# Side-chain swaps in a minibinder against a DUF1993 protein

The target is a DUF1993 domain-containing protein from Burkholderiales.

Target sequence: MSISLYRATIPVYLRGLTVMADYIRKARAHCEANAVDPVSILTAKLAPDMLDFTAQIQRVSDTAKFAVARLTGVESPKFDDDETTFDQLRDRIANTEAFIAGILEDRFDGAQSRQITLKFRTQQTTMDAVDYLFKFALPNFYFHVTTTHDLLRAQGVEVGKMDYLGPFEMQPV

Starting binder sequence: MKKPVLYIRYYDSKGLVRYYVIFKDGKDYYLLDAQTGKMEKLDMNDKSYEELKELLIKAGAGVPV

In silico complex, binder last:
């Protein structure tokens, strides 16, 4: 019995991208309600050596689309890292969602046997698709989602754990 | 070859999000449920698609890049 790489990838990334779209919406609403200059959130960092809010959104987009491209062999769209507004970041997330949502299930045919090589300056590592997904791709994606969440929280934006986890179908007990 | 032409993110009355993509292949249109990977052919032509697209974009749908 093998894991469906489609089910473990496409709806998972789409759910996380929806969370990011909601974070952008909430950040914008916070600025409007509190007369905060959007630049202060767009350039905010949790620590001096960490990427700012804008770059976190860009990395969430990149980590999602590159993971799907590596697993399927589909060419990833190129997005420049030139956003300076909440609207431009929202558009980047929407374009990432559109690319990912459009990947057909049969593009994962043969993905289980695919070897993925990651290069880091002068070093590289190679792993199978399942190891790549769970050791690198998903943790990397959610690192940036979580960092964005915490960044907004530190700026006083009203976000909580359930926003990060996304909606669940609830039933009375 | 099916080409994606419209991405739809839909929130139902329970707040659950659904993802759909409309594909075009020649004169034919298809609807992909991106949660399941299942696709079905739509009874639609270019005129009815453009009318639907306008309504869906006002409701928050996006055009794929």
């Amino acid at each position: 019995m093998s894991i469906s790489l489609y089910r473990a990838t496409i709806p998972v990334y789409l759910r996380g991208l929806t969370v990011m779209a909601d974070y952008i919406r909430k950040a914008r609403a916070h600025c409007e309600a509190n007369a905060v200059d959007p630049v202060s959130i767009l350039t905010a960092k949790l620590a001096p050596d960490m990427l700012d809010f804008t770059a976190q959104i860009q990395r969430v987009s990149d980590t999602a689309k590159f993971a799907v491209a590596r697993l399927t062999g589909v060419e990833s769209p190129k997005f420049d890292d030139d956003e300076t507004t909440f609207d431009q970041l929202r558009d980047r997330i929407a374009n990432t969602e559109a690319f990912i949502a459009g990947i057909l299930e049969d593009r994962f045919d043969g993905a289980q046997s695919r070897q993925i090589t990651l290069k880091f300056r002068t070093q590289q590592t190679t792993m199978d698709a399942v190891d790549y997904l769970f050791k690198f791709a998903l943790p990397n994606f959610y690192f940036h989602v979580t960092t964005t969440h915490d960044l907004l929280r530190a700026q006083g934006v009203e976000v909580g754990k359930m926003d990060y986890l996304g909606p669940f179908e609830m039933q009375p007990v | 070859m099916k080409k994606p032409v419209l991405y739809i993110r839909y929130y139902d009355s329970k707040g659950l999000v659904r993802y759909y993509v409309i594909f075009k292949d020649g004169k034919d249109y298809y609807l992909l449920d991106a949660q399941t990977g299942k696709m079905e052919k739509l009874d639609m032509n270019d005129k009815s698609y453009e009318e639907l697209k306008e309504l869906l974009i006002k409701a928050g749908a996006g055009v794929p890049v």

All structures and binding effects described here come from computation, and none has been measured.

## Round 1: p.Gln35Glu + p.Gly37Ala

What follows from an acid at binder loop position 35 and an added methyl group in strand 4?

Prediction: The modelled interface improves, and this variant becomes the parent sequence. Gly37 only grazes target Tyr6 and Glu105, whereas Ala37 packs against both. Glu35, like the glutamine, merely brushes target Tyr6, Arg7 and Pro11. Alanine filling a small gap is the likelier cause, though neither swap is tested alone.

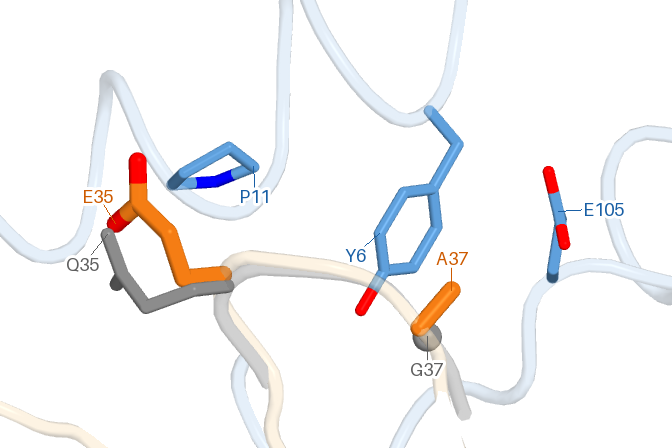
Binder swaps p.Gln35Glu + p.Gly37Ala beside target Tyr6, Pro11 and Glu105, with old side chains gray, new ones orange and target residues blue. The close-ups each come from a single predicted structure, whose polar contacts are dashed; a bond that most other predictions lack is treated as absent in the text.

## Round 2: p.Arg9Glu + p.Ala34Gly

How does the binder respond to a charge reversal in strand 1 and the loss of a loop methyl group?

Prediction: It ranks far lower, with no reliable bound pose. In the parent sequence, Arg9 forms a salt bridge with target Glu97, while Ala34 packs on target Ala101 and hydrogen-bonds through its backbone to target Tyr6. Glutamate could repel Glu97, and glycine could loosen the loop and its packing.

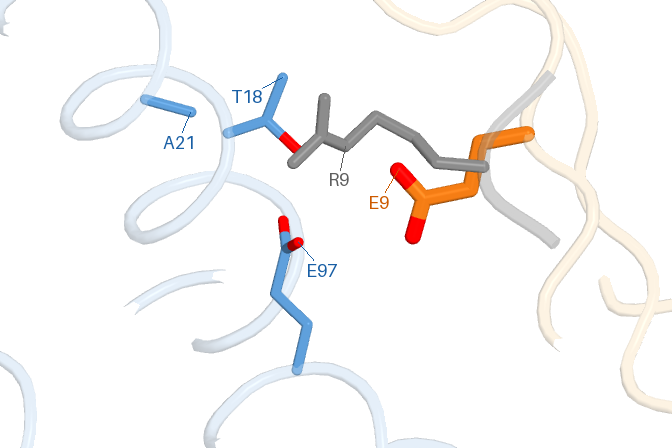
Binder p.Arg9Glu, laid onto the earlier pose, with target Thr18, Ala21 and Glu97.

## Round 3: p.Phe23Met + p.Ala34Asp

What happens with a flexible side chain in binder strand 2 and an acid at position 34?

Prediction: The pair is expected to reduce affinity sharply, and no convincing complex emerges. Phe23 normally rests on target Gly102 and Leu104, a surface that methionine may cover less well than a flat ring. Aspartate puts a charge where Ala34 meets nonpolar target Ala101. Either could be responsible.

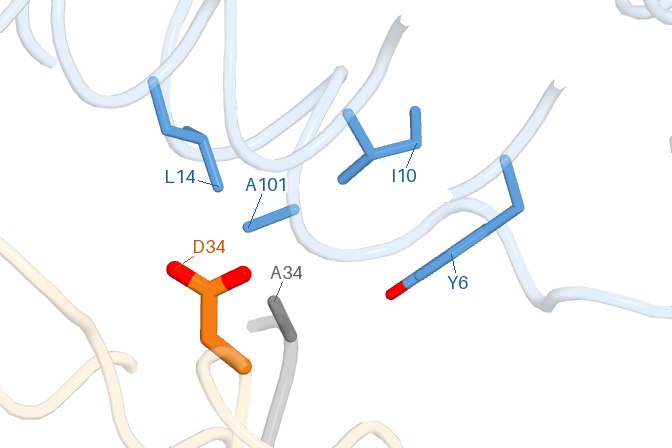
Binder p.Ala34Asp, laid onto the earlier pose, with target Tyr6, Ile10, Leu14 and Ala101.

## Round 4: p.Leu16Lys + p.Asp33Ile

What if binder strand 2 gains a charge while strand 3 loses one?

Prediction: The result is far inferior by the score. Leu16 packs against target Pro167, Phe168 and Glu169, but lysine retains only Glu169. Ile33 loses the aspartate's faint touch on target Tyr6, and binder Ala34 leaves target Ala101. New packing by binder Tyr7, Val17 and Pro64 does not compensate. The target's Pro167–Phe168 loop plausibly prefers a hydrophobic partner, although position 33 may share the blame.

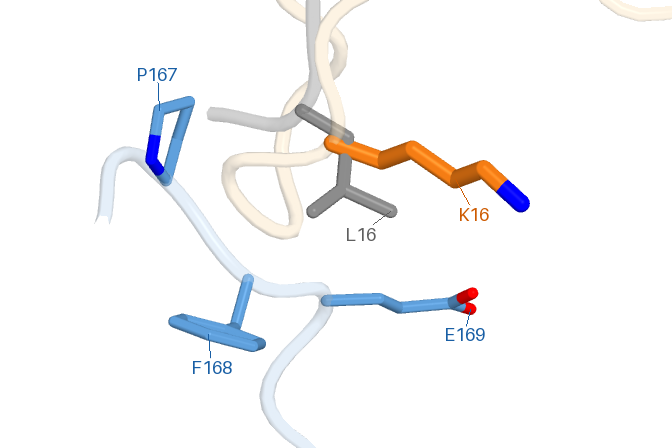
Binder p.Leu16Lys with target Pro167, Phe168 and Glu169.

## Round 5: p.Tyr7His

How does a smaller aromatic ring fare in binder strand 1?

Prediction: The modelled interface deteriorates severely, leaving no dependable pose. Tyr7 lies across Glu97, Ala98 and Ala101 on a target helix. Small alanines leave room for a broad ring to sit close, and the shorter, more polar histidine probably covers that patch poorly.

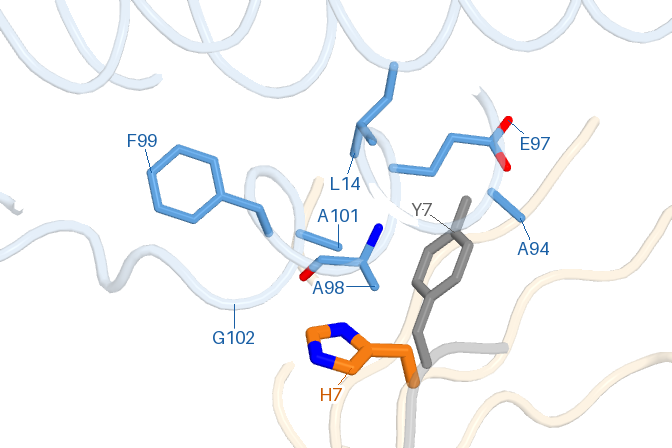
Binder p.Tyr7His with nearby target residues, including Glu97, Ala98 and Ala101.

## Round 6: p.Tyr7Val + p.Phe23Leu

What comes of making two binder aromatics aliphatic?

Prediction: This variant ranks far below the parent sequence and cannot be placed with confidence. The swaps remove the rings covering target Glu97, Ala98 and Ala101, and target Gly102 and Leu104. Both replacements are hydrophobic, so shape and reach appear to matter at one or both positions.

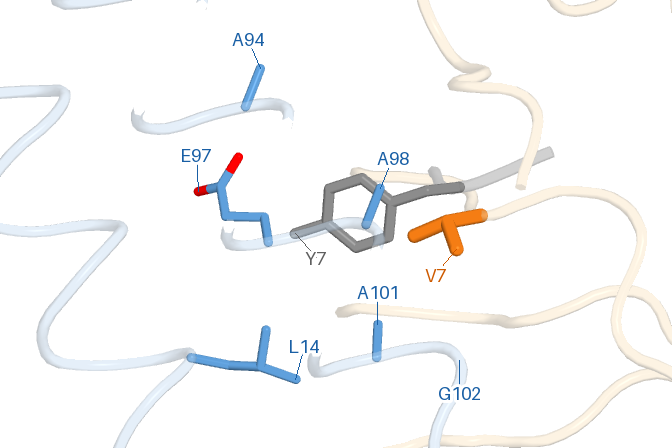
Binder p.Tyr7Val with nearby target residues, including Glu97, Ala98 and Ala101.

## Round 7: p.Lys14Met

What is the effect of neutralizing this binder loop residue?

Prediction: Expected affinity is essentially unchanged, and the parent sequence stays. Lys14 forms a salt bridge with target Glu169 in the starting model but has no consistent contact in the current parent. Met14 only skims target Glu169 and Met170, suggesting that this position contributes little.

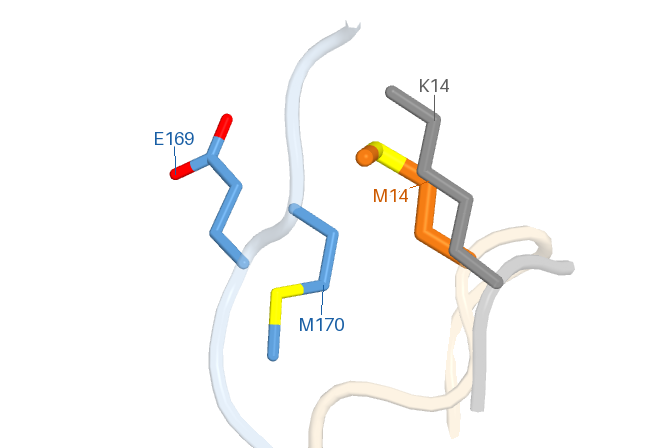
Binder p.Lys14Met with target Glu169 and Met170.

## Round 8: p.Pro64Val

What does replacing the proline in binder strand 5 do?

Prediction: The swap is expected to enhance affinity greatly and is carried forward. Neither residue touches the target consistently, so direct contacts do not explain the gain. Elsewhere, binder Tyr7 gains a hydrogen bond to target Glu97, and binder Arg9 adds packing on it. Valine suits β-strands and restores the backbone NH that proline lacks, which may help the sheet position those residues.

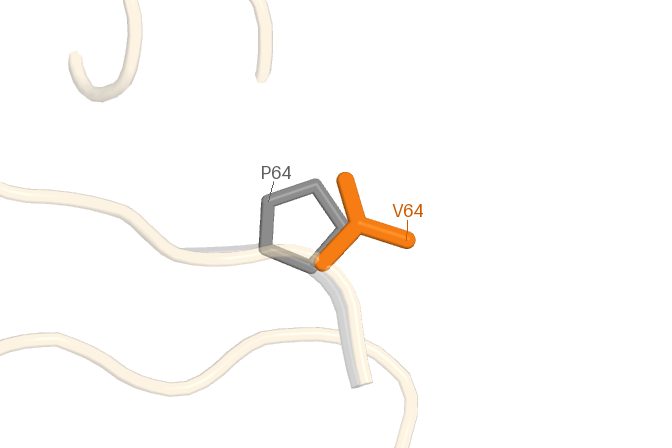
Binder p.Pro64Val, with no target residue close enough to be drawn.

## Round 9: p.Phe23Leu + p.Ala34Gln + p.Ala37Asn

How does the binder fare with leucine at 23 and amides replacing two alanines?

Prediction: It is far inferior by the score, with no trustworthy pose. In the parent sequence, Ala34 sits against target Ala101 and Ala37 against target Tyr6 and Glu105. Larger polar groups may crowd these close contacts, while leucine may cover target Gly102 and Leu104 less fully than Phe23. The effects cannot be separated.

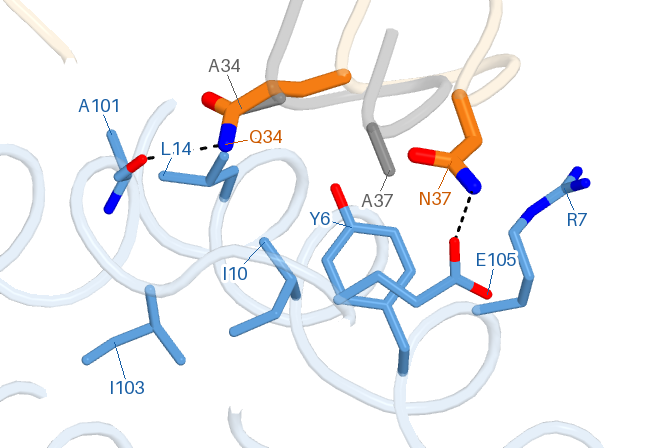
Binder p.Ala34Gln + p.Ala37Asn with nearby target residues, including Tyr6, Ala101 and Glu105.

## Round 10: p.Arg9Gln + p.Tyr19Ala

What follows from neutralizing binder position 9 and shortening position 19 in strand 2?

Prediction: A steep fall in affinity is expected, and the binder finds no clear pose. Glutamine cannot reproduce the Arg9 salt bridge to target Glu97. Tyr19 packs on target Leu14 and hydrogen-bonds to its backbone and to target Thr18, a role alanine is too short to fill. Anchors on two target helices are thus altered together.

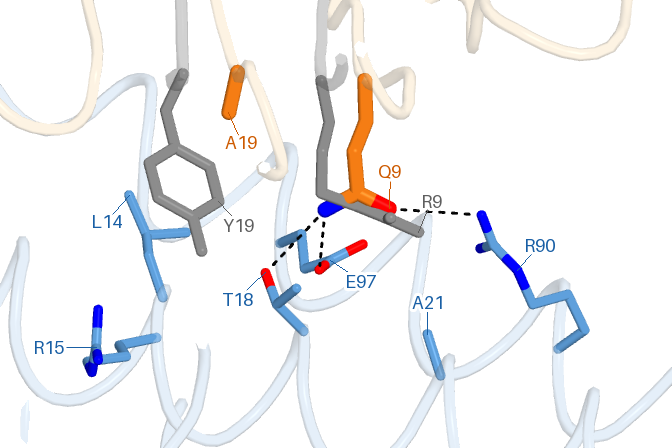
Binder p.Arg9Gln + p.Tyr19Ala with nearby target residues, including Leu14, Thr18 and Glu97.

## Round 11: p.Arg9Tyr + p.Ala34Arg + p.Val65Ser

What if the binder trades arginine at 9 for arginine at 34 and ends in serine?

Prediction: The variant ranks much lower, and its placement is unresolved. Tyrosine lacks the charge that pairs Arg9 with target Glu97, and arginine is probably too bulky for the spot Ala34 occupies beside target Ala101. Val65 has only glancing contact with target Ala98, making its replacement the least obvious cause.

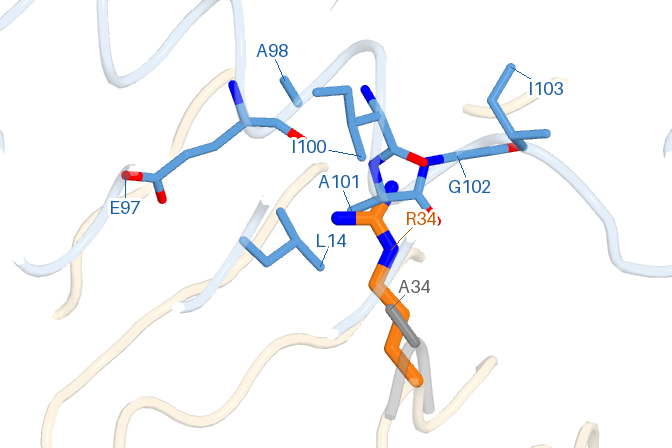
Binder p.Ala34Arg, laid onto the earlier pose, with nearby target residues, including Leu14, Glu97 and Ala101.

## Round 12: p.Tyr7Leu

How does leucine compare with tyrosine at binder position 7?

Prediction: The modelled interface deteriorates greatly. Leu7 still packs on target Glu97 but loses the hydrogen bond to it and the packing on target Ala98 and Ala101. Binder Arg9 loses its Glu97 packing and approaches the like-charged target Arg90. Binder Tyr11 and Leu16 let go of target Asp22 and Pro167, respectively, though binder Val63 gains target Ala94. Tyrosine appears to help seat the whole sheet.

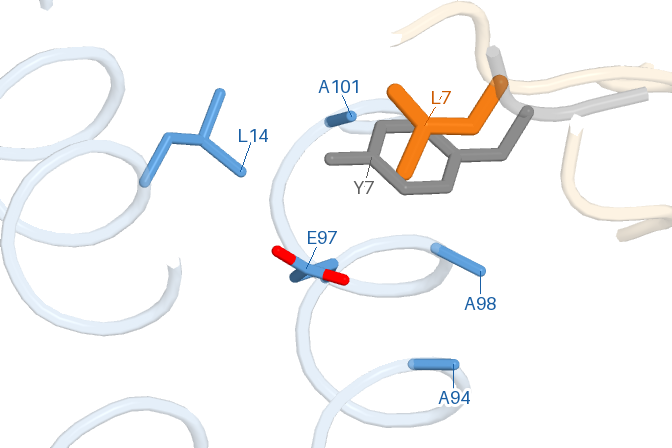
Binder p.Tyr7Leu with target Leu14, Ala94, Glu97, Ala98 and Ala101.

## Round 13: p.Val17Pro + p.Leu32Lys + p.Tyr49Phe

What results from proline in binder strand 2, lysine in strand 3 and phenylalanine in the helix?

Prediction: The trio is superior by the score and becomes the parent sequence. Leu32 only brushes target Ala101 and Leu104, whereas Lys32 hydrogen-bonds to target Tyr6 and the backbone of target Ala101 and Ile103. Its amine is well suited to carbonyl oxygens exposed where a helix ends. Pro17 keeps valine's packing on target Thr18 and adds target Pro167, while binder Arg9 leaves Thr18. Neither residue at 49 contacts the target steadily. Lysine is a plausible contributor, but is not isolated.

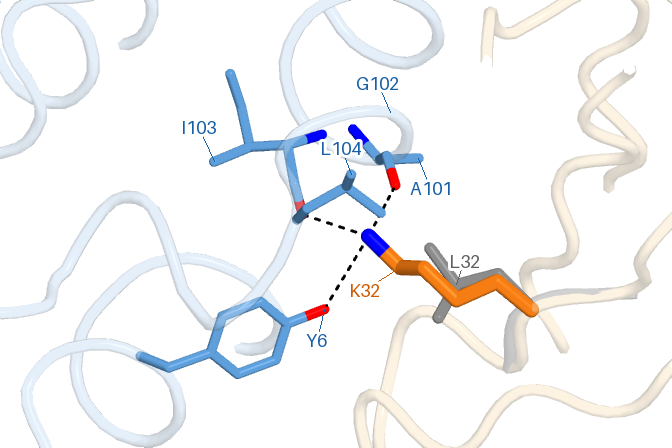
Binder p.Leu32Lys with target Tyr6, Ala101, Gly102, Ile103 and Leu104.

## Round 14: p.Phe23Leu + p.Lys32Thr

What do smaller side chains at binder positions 23 and 32 bring?

Prediction: They are expected to reduce affinity. Leu23 keeps target Leu104 but loses target Gly102. Thr32 merely grazes Leu104, apparently too short to make lysine's hydrogen bonds. Added packing by binder Arg9, Met39 and Val64 on target Thr18, Leu104 and Ala94, respectively, does not offset the losses.

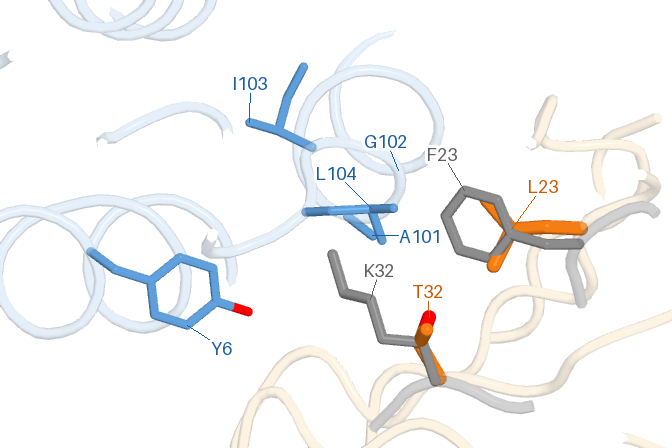
Binder p.Phe23Leu + p.Lys32Thr with target Tyr6, Ala101, Gly102, Ile103 and Leu104.

## Round 15: p.Tyr11Pro + p.Tyr19Phe

How does the binder respond when one tyrosine becomes proline and another loses its hydroxyl?

Prediction: It ranks lower than the parent sequence. Pro11 gives up the packing of Tyr11 on target Thr18 and may disturb strand 1. Phe19 still packs on target Leu14 but cannot hydrogen-bond to its backbone or to Thr18. Binder Val64 gains target Ala94 and Ala98, yet the weaker hold around Thr18 seems to matter more.

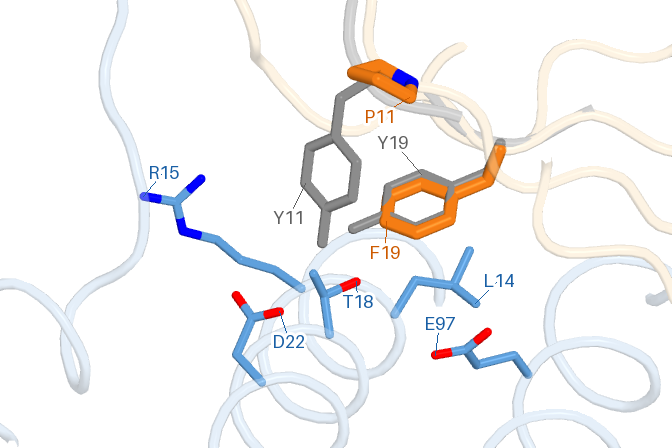
Binder p.Tyr11Pro + p.Tyr19Phe with target Leu14, Arg15, Thr18, Asp22 and Glu97.

## Round 16: p.Tyr7Trp + p.Lys32Glu + p.Ala34Tyr

What happens with more bulk at binder positions 7 and 34 and a charge reversal at 32?

Prediction: The modelled interface deteriorates drastically, and no credible pose remains. All three original residues contact target Ala101. Tryptophan lacks the hydroxyl Tyr7 offers target Glu97, glutamate cannot donate hydrogen bonds to backbone carbonyls as Lys32 can, and tyrosine may overfill the space of Ala34. Any of these could contribute.

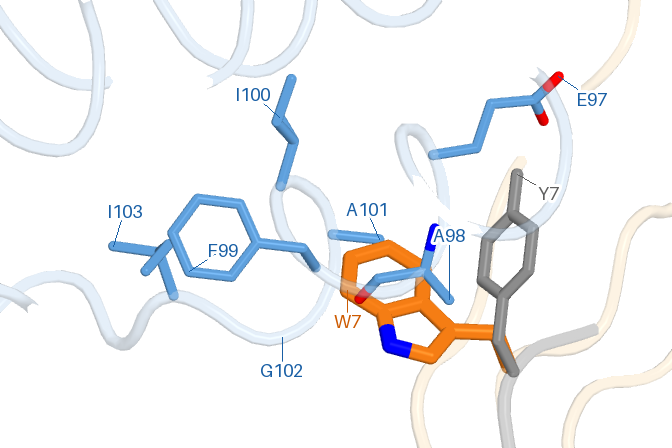
Binder p.Tyr7Trp, laid onto the earlier pose, with target residues Glu97 through Ile103.

## Round 17: p.Ala34Trp

What does a large ring at binder position 34 do on its own?

Prediction: Expected affinity drops sharply. Trp34 packs on target Leu14, giving up alanine's packing on target Ala101 and backbone hydrogen bond to target Tyr6. Binder Lys32 loses both bonds to the target backbone, and binder Pro4 contacts target Gly102 while binder Val21 leaves it. The bulk appears to push the binder into a different seat.

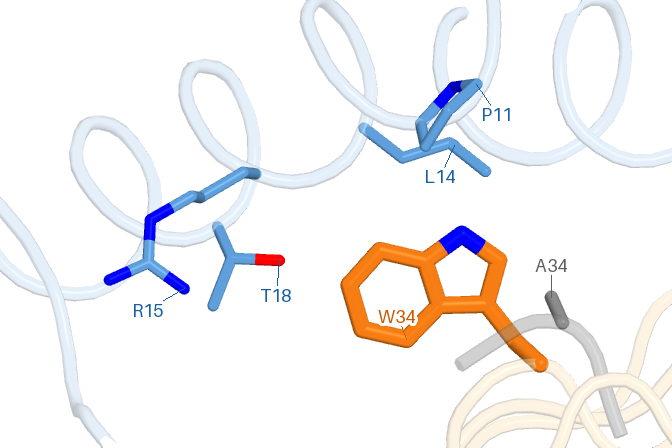
Binder p.Ala34Trp, with the old binder laid onto the new pose, beside target Pro11, Leu14, Arg15 and Thr18.

## Round 18: p.Thr36Ile

How does isoleucine compare with threonine in this binder loop?

Prediction: It is inferior by the score. Thr36 lightly touches target Tyr6, Ile36 makes no lasting contact, and binder Arg9 gains packing on target Thr18. These small changes do not explain the decline. The threonine hydroxyl may help shape the loop carrying Ala34.

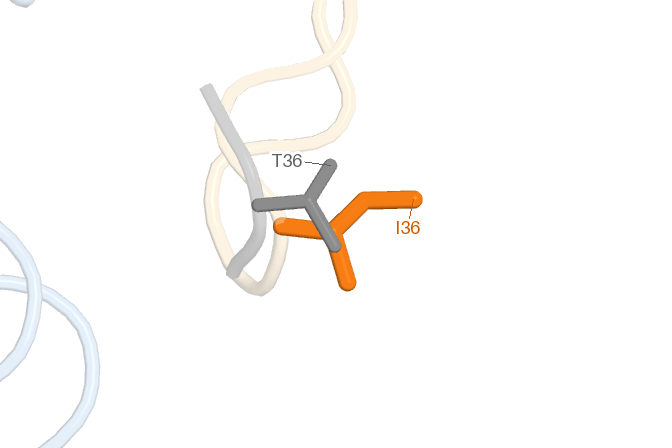
Binder p.Thr36Ile, with no target residue close enough to be drawn.

## The resulting design

The best design comes from round 13 and carries p.Val17Pro + p.Leu32Lys + p.Gln35Glu + p.Gly37Ala + p.Tyr49Phe + p.Pro64Val. It ranks far higher than the start, and its interface is confidently predicted.

Final binder sequence: MKKPVLYIRYYDSKGLPRYYVIFKDGKDYYLKDAETAKMEKLDMNDKSFEELKELLIKAGAGVVV

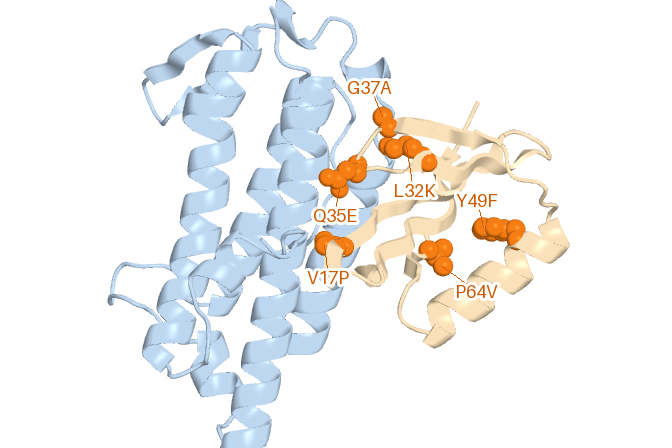
The whole final complex, with the target pale blue, the binder pale orange and side chains that differ from the start as orange spheres.

## What this target wants from a binder

The predictions favor a sheet that closely covers the target helix from Glu97 to Gly102. The firmest evidence, from single swaps, supports tyrosine at binder position 7, alanine over a bulky residue at 34, strand-friendly valine over proline at 64 and threonine over isoleucine at 36. Binder position 14 tolerates methionine.

Combined swaps give more tentative guidance. They favor binder Arg9 against target Glu97, binder Lys32 reaching target Tyr6 and the backbone of Ala101 and Ile103, and small binder Ala37 beside target Tyr6 and Glu105. Binder Phe23 covers target Gly102 and Leu104, binder Tyr11 and Tyr19 hold the target's Leu14–Thr18 surface, and nonpolar binder Leu16 and Pro17 meet the target loop at Pro167.

On the binder, the predictions argue against replacing Tyr7, crowding position 34, removing the positive charge at 9 or 32, charging position 16, and stripping the ring from 23 or the hydroxyl from 19.